Reading a minibinder's interface with a DUF402 protein

The starting design is a 93-residue minibinder against a DUF402 domain-containing protein from Paenibacillus. The structures and binding effects described here, however believable, are computed rather than measured.

Target sequence: MKTFTVISRLGEFQGYGTSEVVFFDRYDELSQKVIRHYILMHEGVKIMHEPFGWTNEWYVDLVDIKMNNDGEIKLTDLYIDIVVEGKGPTYRLIDLEEYADAVSQGLIDIKDMNKHLAQVQMFLENYLHRGKVFPPKQIEELCKVNIGGEDNCR

Starting design: QRRRRFGDFSLEDLQGEGEDRERIRRKARRMYGKITPEQFAAMRRELAAQERMARRTGDGELRADLEEAVEVRRAVIDEAEKLAEEARREAAQ

Predicted complex (target, then binder):
Amino acid sequence: MKTFTVISRLGEFQGYGTSEVVFFDRYDELSQKVIRHYILMHEGVKIMHEPFGWTNEWYVDLVDIKMNNDGEIKLTDLYIDIVVEGKGPTYRLIDLEEYADAVSQGLIDIKDMNKHLAQVQMFLENYLHRGKVFPPKQIEELCKVNIGGEDNCR
Amino acid sequence: QRRRRFGDFSLEDLQGEGEDRERIRRKARRMYGKITPEQFAAMRRELAAQERMARRTGDGELRADLEEAVEVRRAVIDEAEKLAEEARREAAQ
């Protein structure tokens, strides 16, 4: 596995994985659990399993991803979220109105709108529609990887 | 305040600071709104025990770190419970 520096609005994290899938671990003060976040680099999403063990939901954030030559990954939130119940196929696509507002305010360049909409559609088609099981296989494999933290598989 | 790293939300996020405060609070309400009052009470009992352990720690530097961790978690529990109560009120309307 390669090492990455993941840069987000919430800070910097040490990431592990490949050019296709990177994960990082973040301690959650409320649950007092380490929560694993998964970045699907080609799909432009960051995925986490709910941190409390109470709802069995997956939170999928649409993100813009920029990687430089130093292995730094910069995540920028694109406002759109997908909440997946259990292993699917039930999901909720939410906050599209916040994305639209961000475009109207110039926070998101309108020239990128077609890319972001395609990003959402392709994620849904590839990972949720037509009876697919969540989480994606590459995430399922990574949730068992131990980097000196707690087990993140449930 | 130092940037705290937890879940999808910082303490500042839960306190409603910044330009995205309404959006982030709405997201937090969805996540934390599923936590029951009984679960929050259990978290507060754990916190009280952690505080007692911190106060009994003899190493001054370690004790200070533990007491800070207790205060950070207390603040997070306080804000998360407010958001959960807001979510329950909305669902009841």

The binder's opening loop lies along target R26 and D28, making backbone hydrogen bonds. Its second helix sets arginines and lysines against target D77, D81, D95 and E98. The following loop and third helix reach target F52 and W54, while the fourth helix covers target L30. Every mutation is in the binder, and each mutant is compared with the parent sequence, the best design up to that point.

What happens with R4Q and Y32E?

Prediction: Computed binding goes down sharply, and the mutant cannot be placed reliably. Binder R4 has no lasting contact, but Y32, in the second helix, rests on target L30 and F52. Putting a charge against these nonpolar residues is the likelier cause.

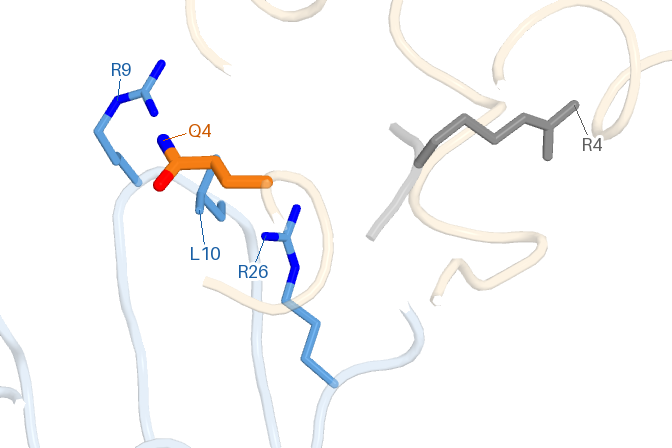
R4Q overlaid on the parent's pose near target R9, L10 and R26, with the old side chain gray, the new one orange and the target blue. Only one of the repeated predictions is pictured each time, with dashes for its possible hydrogen bonds; the discussion ignores those that don't recur across predictions.

How do Q39V and R73K fare?

Prediction: The pair is predicted to weaken binding greatly. In the third helix, valine keeps glutamine's contact with target W54. In the fourth, lysine still bonds to target Q32 but loses arginine's hydrogen bonds to the backbone of target E29 and L30. Arginine's forked tip may bridge groups that a single amine cannot.

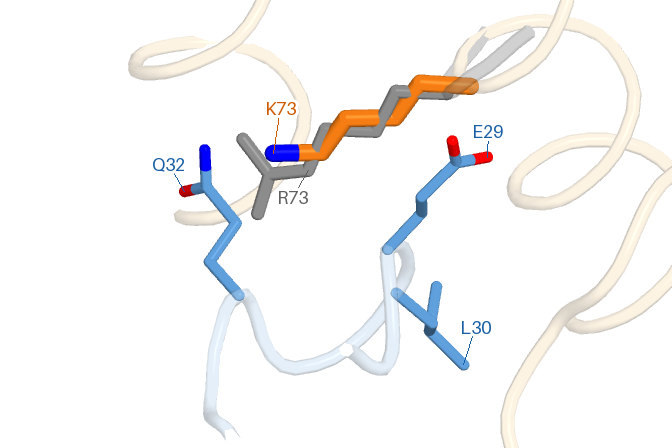
R73K beside target E29, L30 and Q32.

What about G7W with R73M?

Prediction: Computed binding falls steeply, with no dependable pose. The backbone of binder G7 bonds to target R26 and D28, a close approach that tryptophan could obstruct. Methionine cannot supply R73's side-chain hydrogen bonds. Either change could be responsible.

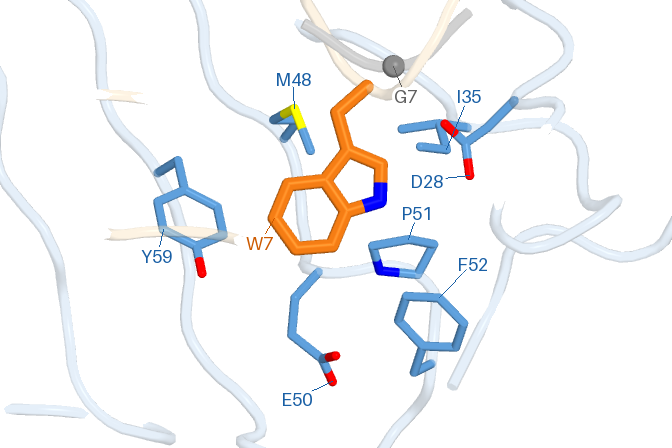
G7W among target D28, M48, P51 and F52.

What follows from F9L and K34D?

Prediction: Computed binding goes down. In the opening loop, L9 only grazes the target and lacks F9's backbone bond to target R26. In the second helix, D34 loses lysine's packing on target T55 and salt bridge to target E57. Escaping the like charge of target R92 apparently does not make up for these losses.

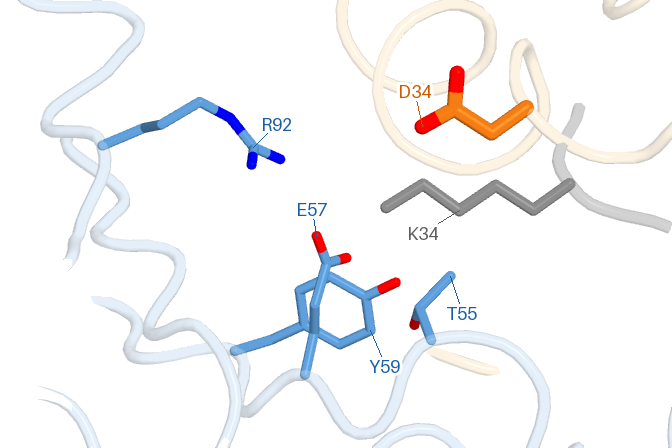
K34D near target T55, E57 and R92.

How does the design respond to I35E and A69G?

Prediction: The mutant is predicted to bind far more weakly, and its position is uncertain. Binder I35 sits in a loop against target F52 and W54, aromatic surfaces ill suited to a carboxylate. Binder A69 hardly meets the target, though glycine could loosen the fourth helix.

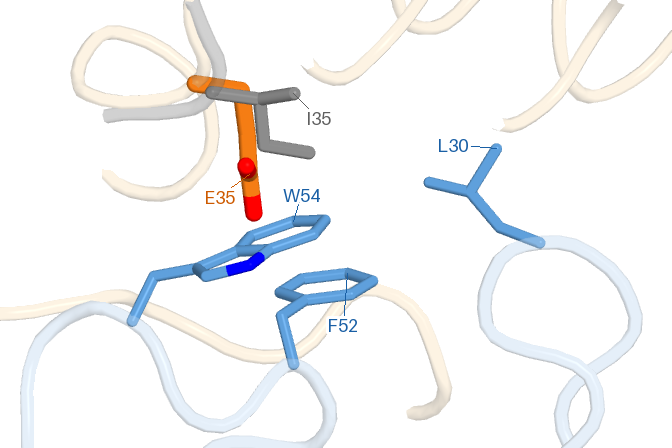
I35E overlaid on the parent's pose near target L30, F52 and W54.

What do D13G and I35A do?

Prediction: They are predicted to weaken binding substantially. Glycine in the first helix gives up a salt bridge to target R9, and the small A35 touches target W54 but no longer F52. The binder shifts, losing G7's backbone bonds. Its D20 takes up target R9, seemingly too little compensation.

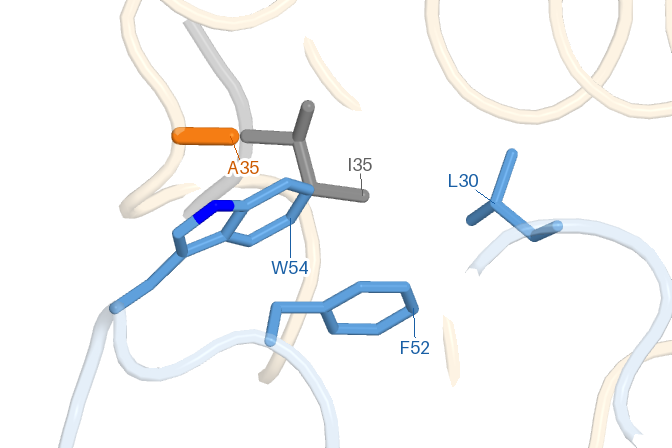
I35A beside target L30, F52 and W54.

Where do R5T and D13E lead?

Prediction: Computed binding goes up greatly, and this becomes the parent sequence. Binder R5 lay against target F13 and R26, putting like charges together. T5 packs on target L10 and R26 and hydrogen-bonds to R26 and the backbones of Y27 and E29. Binder E13 keeps the bridge to target R9, and binder R2 gains one to target E29. The closer-knit loop probably explains the gain, though neither mutation is tested alone.

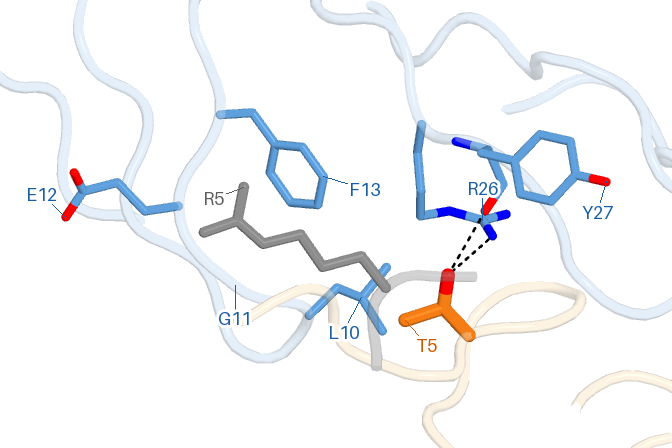
R5T near target L10, F13, R26 and Y27.

What is the effect of R23I and M31E?

Prediction: These second-helix mutations are predicted to weaken binding. I23 keeps touching target Y79 and E98 and adds D101 and A102, but forfeits the salt bridge to D77. E31 largely loses methionine's packing on target F52 and Y59. Each residue seems a poorer chemical match for its surroundings.

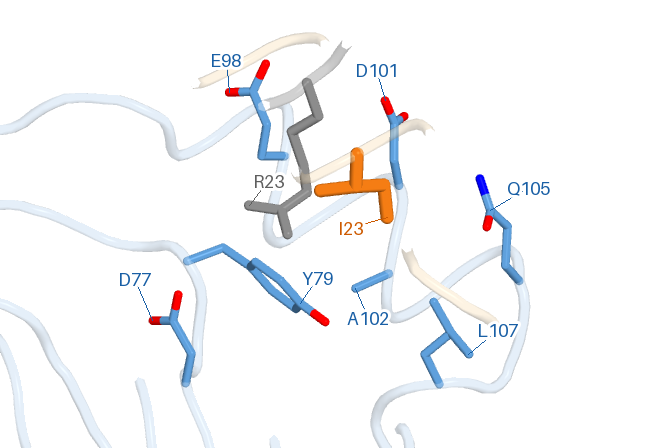
R23I near target D77, Y79, E98 and A102.

How do R30K and V76L compare with the parent sequence?

Prediction: Computed binding drops a long way. Binder K30 still pairs with target D95, and L76, in the fourth helix, still packs on target E29 and L30. Yet the binder moves, and its R2 and R3 lose contacts. The larger leucine may displace it, but the retained contacts leave the cause unclear.

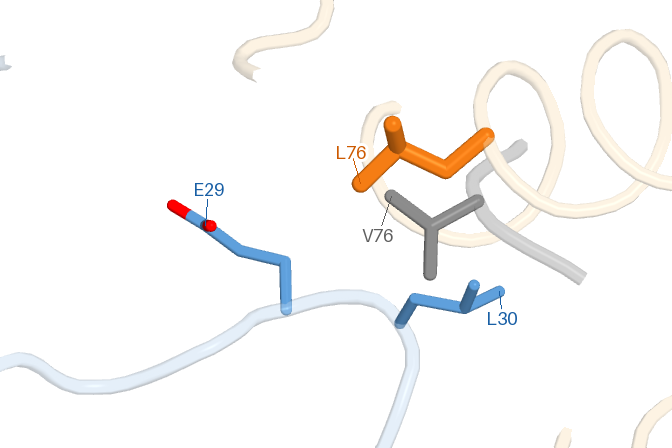
V76L beside target E29 and L30.

What comes of M43L and E61K?

Prediction: The pair is predicted to strengthen binding and is carried forward. In the third helix, L43 packs on target L30 and W54, as methionine did. Position 61, in the fourth helix, has no steady contact before or after. Leucine's lower flexibility or the added positive charge might help, but the contacts do not explain the gain.

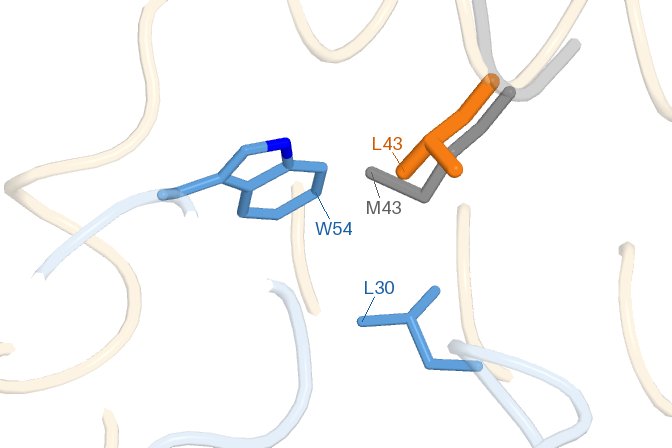
M43L against target L30 and W54.

What about I35M with Q39M?

Prediction: Computed binding stays about level, so the parent sequence is kept. Both methionines touch target W54, like their predecessors. M35 also reaches target L30, while binder L43 loses W54. The patch appears to accept these flexible nonpolar side chains without net benefit.

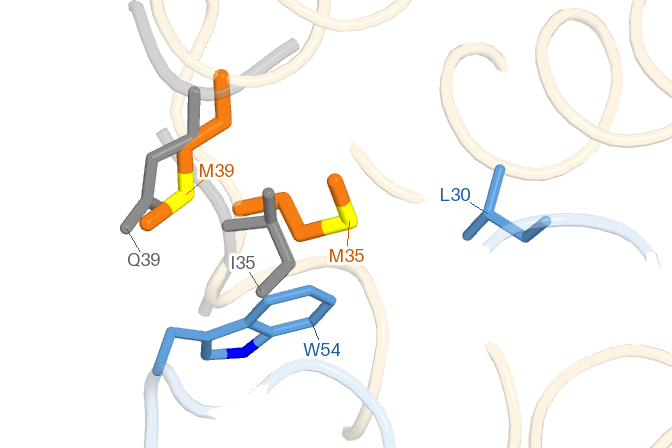
I35M and Q39M near target L30 and W54.

What happens with R23F and V76T?

Prediction: A large fall in computed binding follows. Binder F23 packs on target D77 and Y79 but cannot form arginine's salt bridge. T76 keeps valine's contacts while bringing a hydroxyl near the nonpolar target L30. Both could be costly, and binder K27 also rearranges its salt bridges.

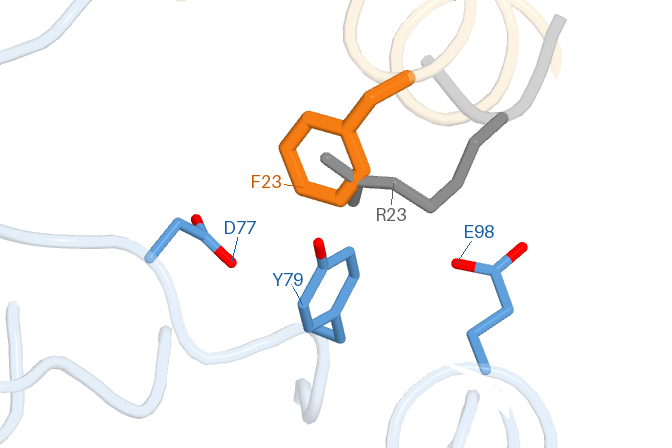
R23F near target D77, Y79 and E98.

How do D8I and Q39D fare?

Prediction: They are predicted to weaken binding severely. In the opening loop, I8 trades salt bridges to target R9 and K46 for packing on target M48, P51 and F52. The binder shifts, and its T5 loses bonds to target R26 and Y27. Binder D39 still touches target W54, now with a charge. The new packing seems unable to offset these disruptions.

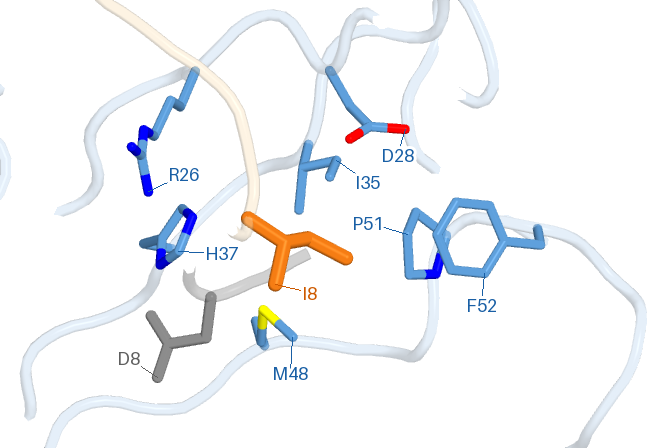
D8I among target R26, M48, P51 and F52.

What do F9Q and K27A do?

Prediction: Computed binding goes far down, and no trustworthy pose emerges. Binder F9 only brushes target L10 in this parent. K27, in the second helix, bridges to target D81, D95 and E98 and bonds to the backbone of Y79. Alanine can do none of this, making it the stronger suspect, although F9 might support the binder's own fold.

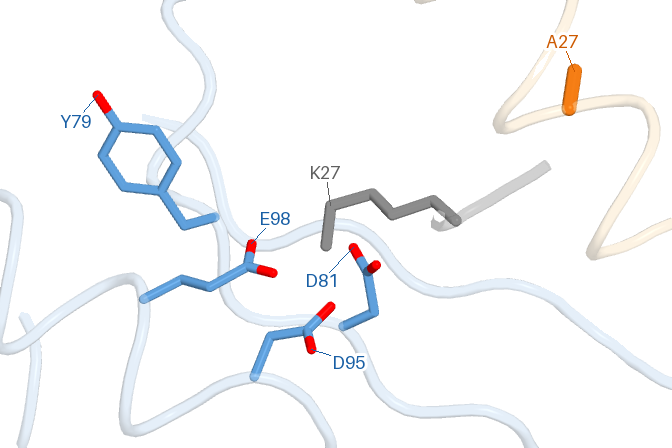
K27A overlaid on the parent's pose near target Y79, D81, D95 and E98.

What follows from I24Y and I35Y?

Prediction: Computed binding goes up, and both mutations are kept. In the second helix, I24 scarcely reached target R9, whereas Y24 packs on and hydrogen-bonds to target R9 and D77. Binder Y35 extends isoleucine's contact with target W54 to F52, T55 and E50, hydrogen-bonding to E50. Each tyrosine plausibly helps by pairing a broad ring with a hydroxyl that reaches charged neighbors.

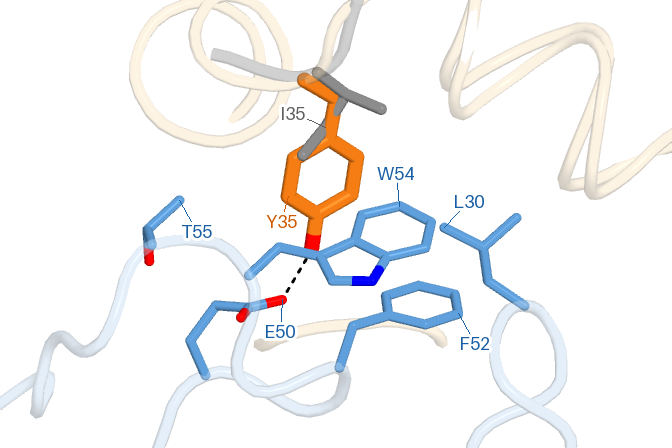
I35Y among target E50, F52, W54 and T55.

The best design overall carries R5T, D13E, I24Y, I35Y, M43L and E61K. It is predicted to bind far more strongly than the starting design, with a confidently modelled interface.

Final design: QRRRTFGDFSLEELQGEGEDRERYRRKARRMYGKYTPEQFAALRRELAAQERMARRTGDGKLRADLEEAVEVRRAVIDEAEKLAEEARREAAQ

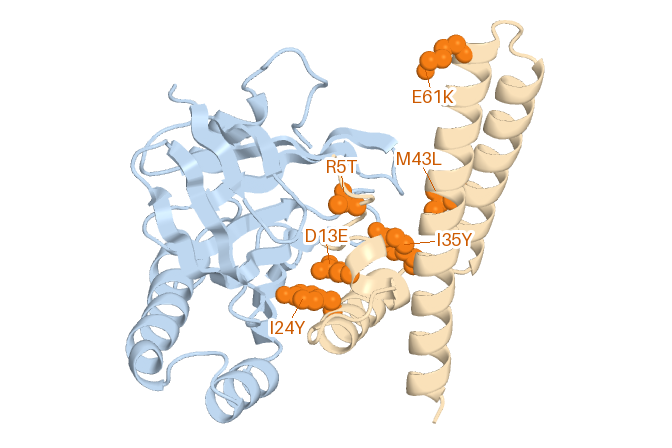
The final complex, with the target pale blue, the binder pale orange and side chains changed from the start as orange spheres.

Because the mutations come in pairs, preferences at single positions are inferences. The predictions favor a binder loop lying close along target R26 to E29, with threonine at 5, glycine at 7 and aspartate at 8 facing target K46. They favor positive side chains at binder 23, 27, 30 and 34 against the target's acidic residues, and glutamate at 13 and tyrosine at 24 beside target R9.

Around target L30, F52 and W54, the predictions favor nonpolar or aromatic cover from binder Y32, Y35, L43 and V76, with M31 on target Y59 and R73 bonding to target Q32 and the L30 backbone. They argue against placing acids on this patch, shrinking binder position 35, crowding position 7, or trading salt bridges for nonpolar contact.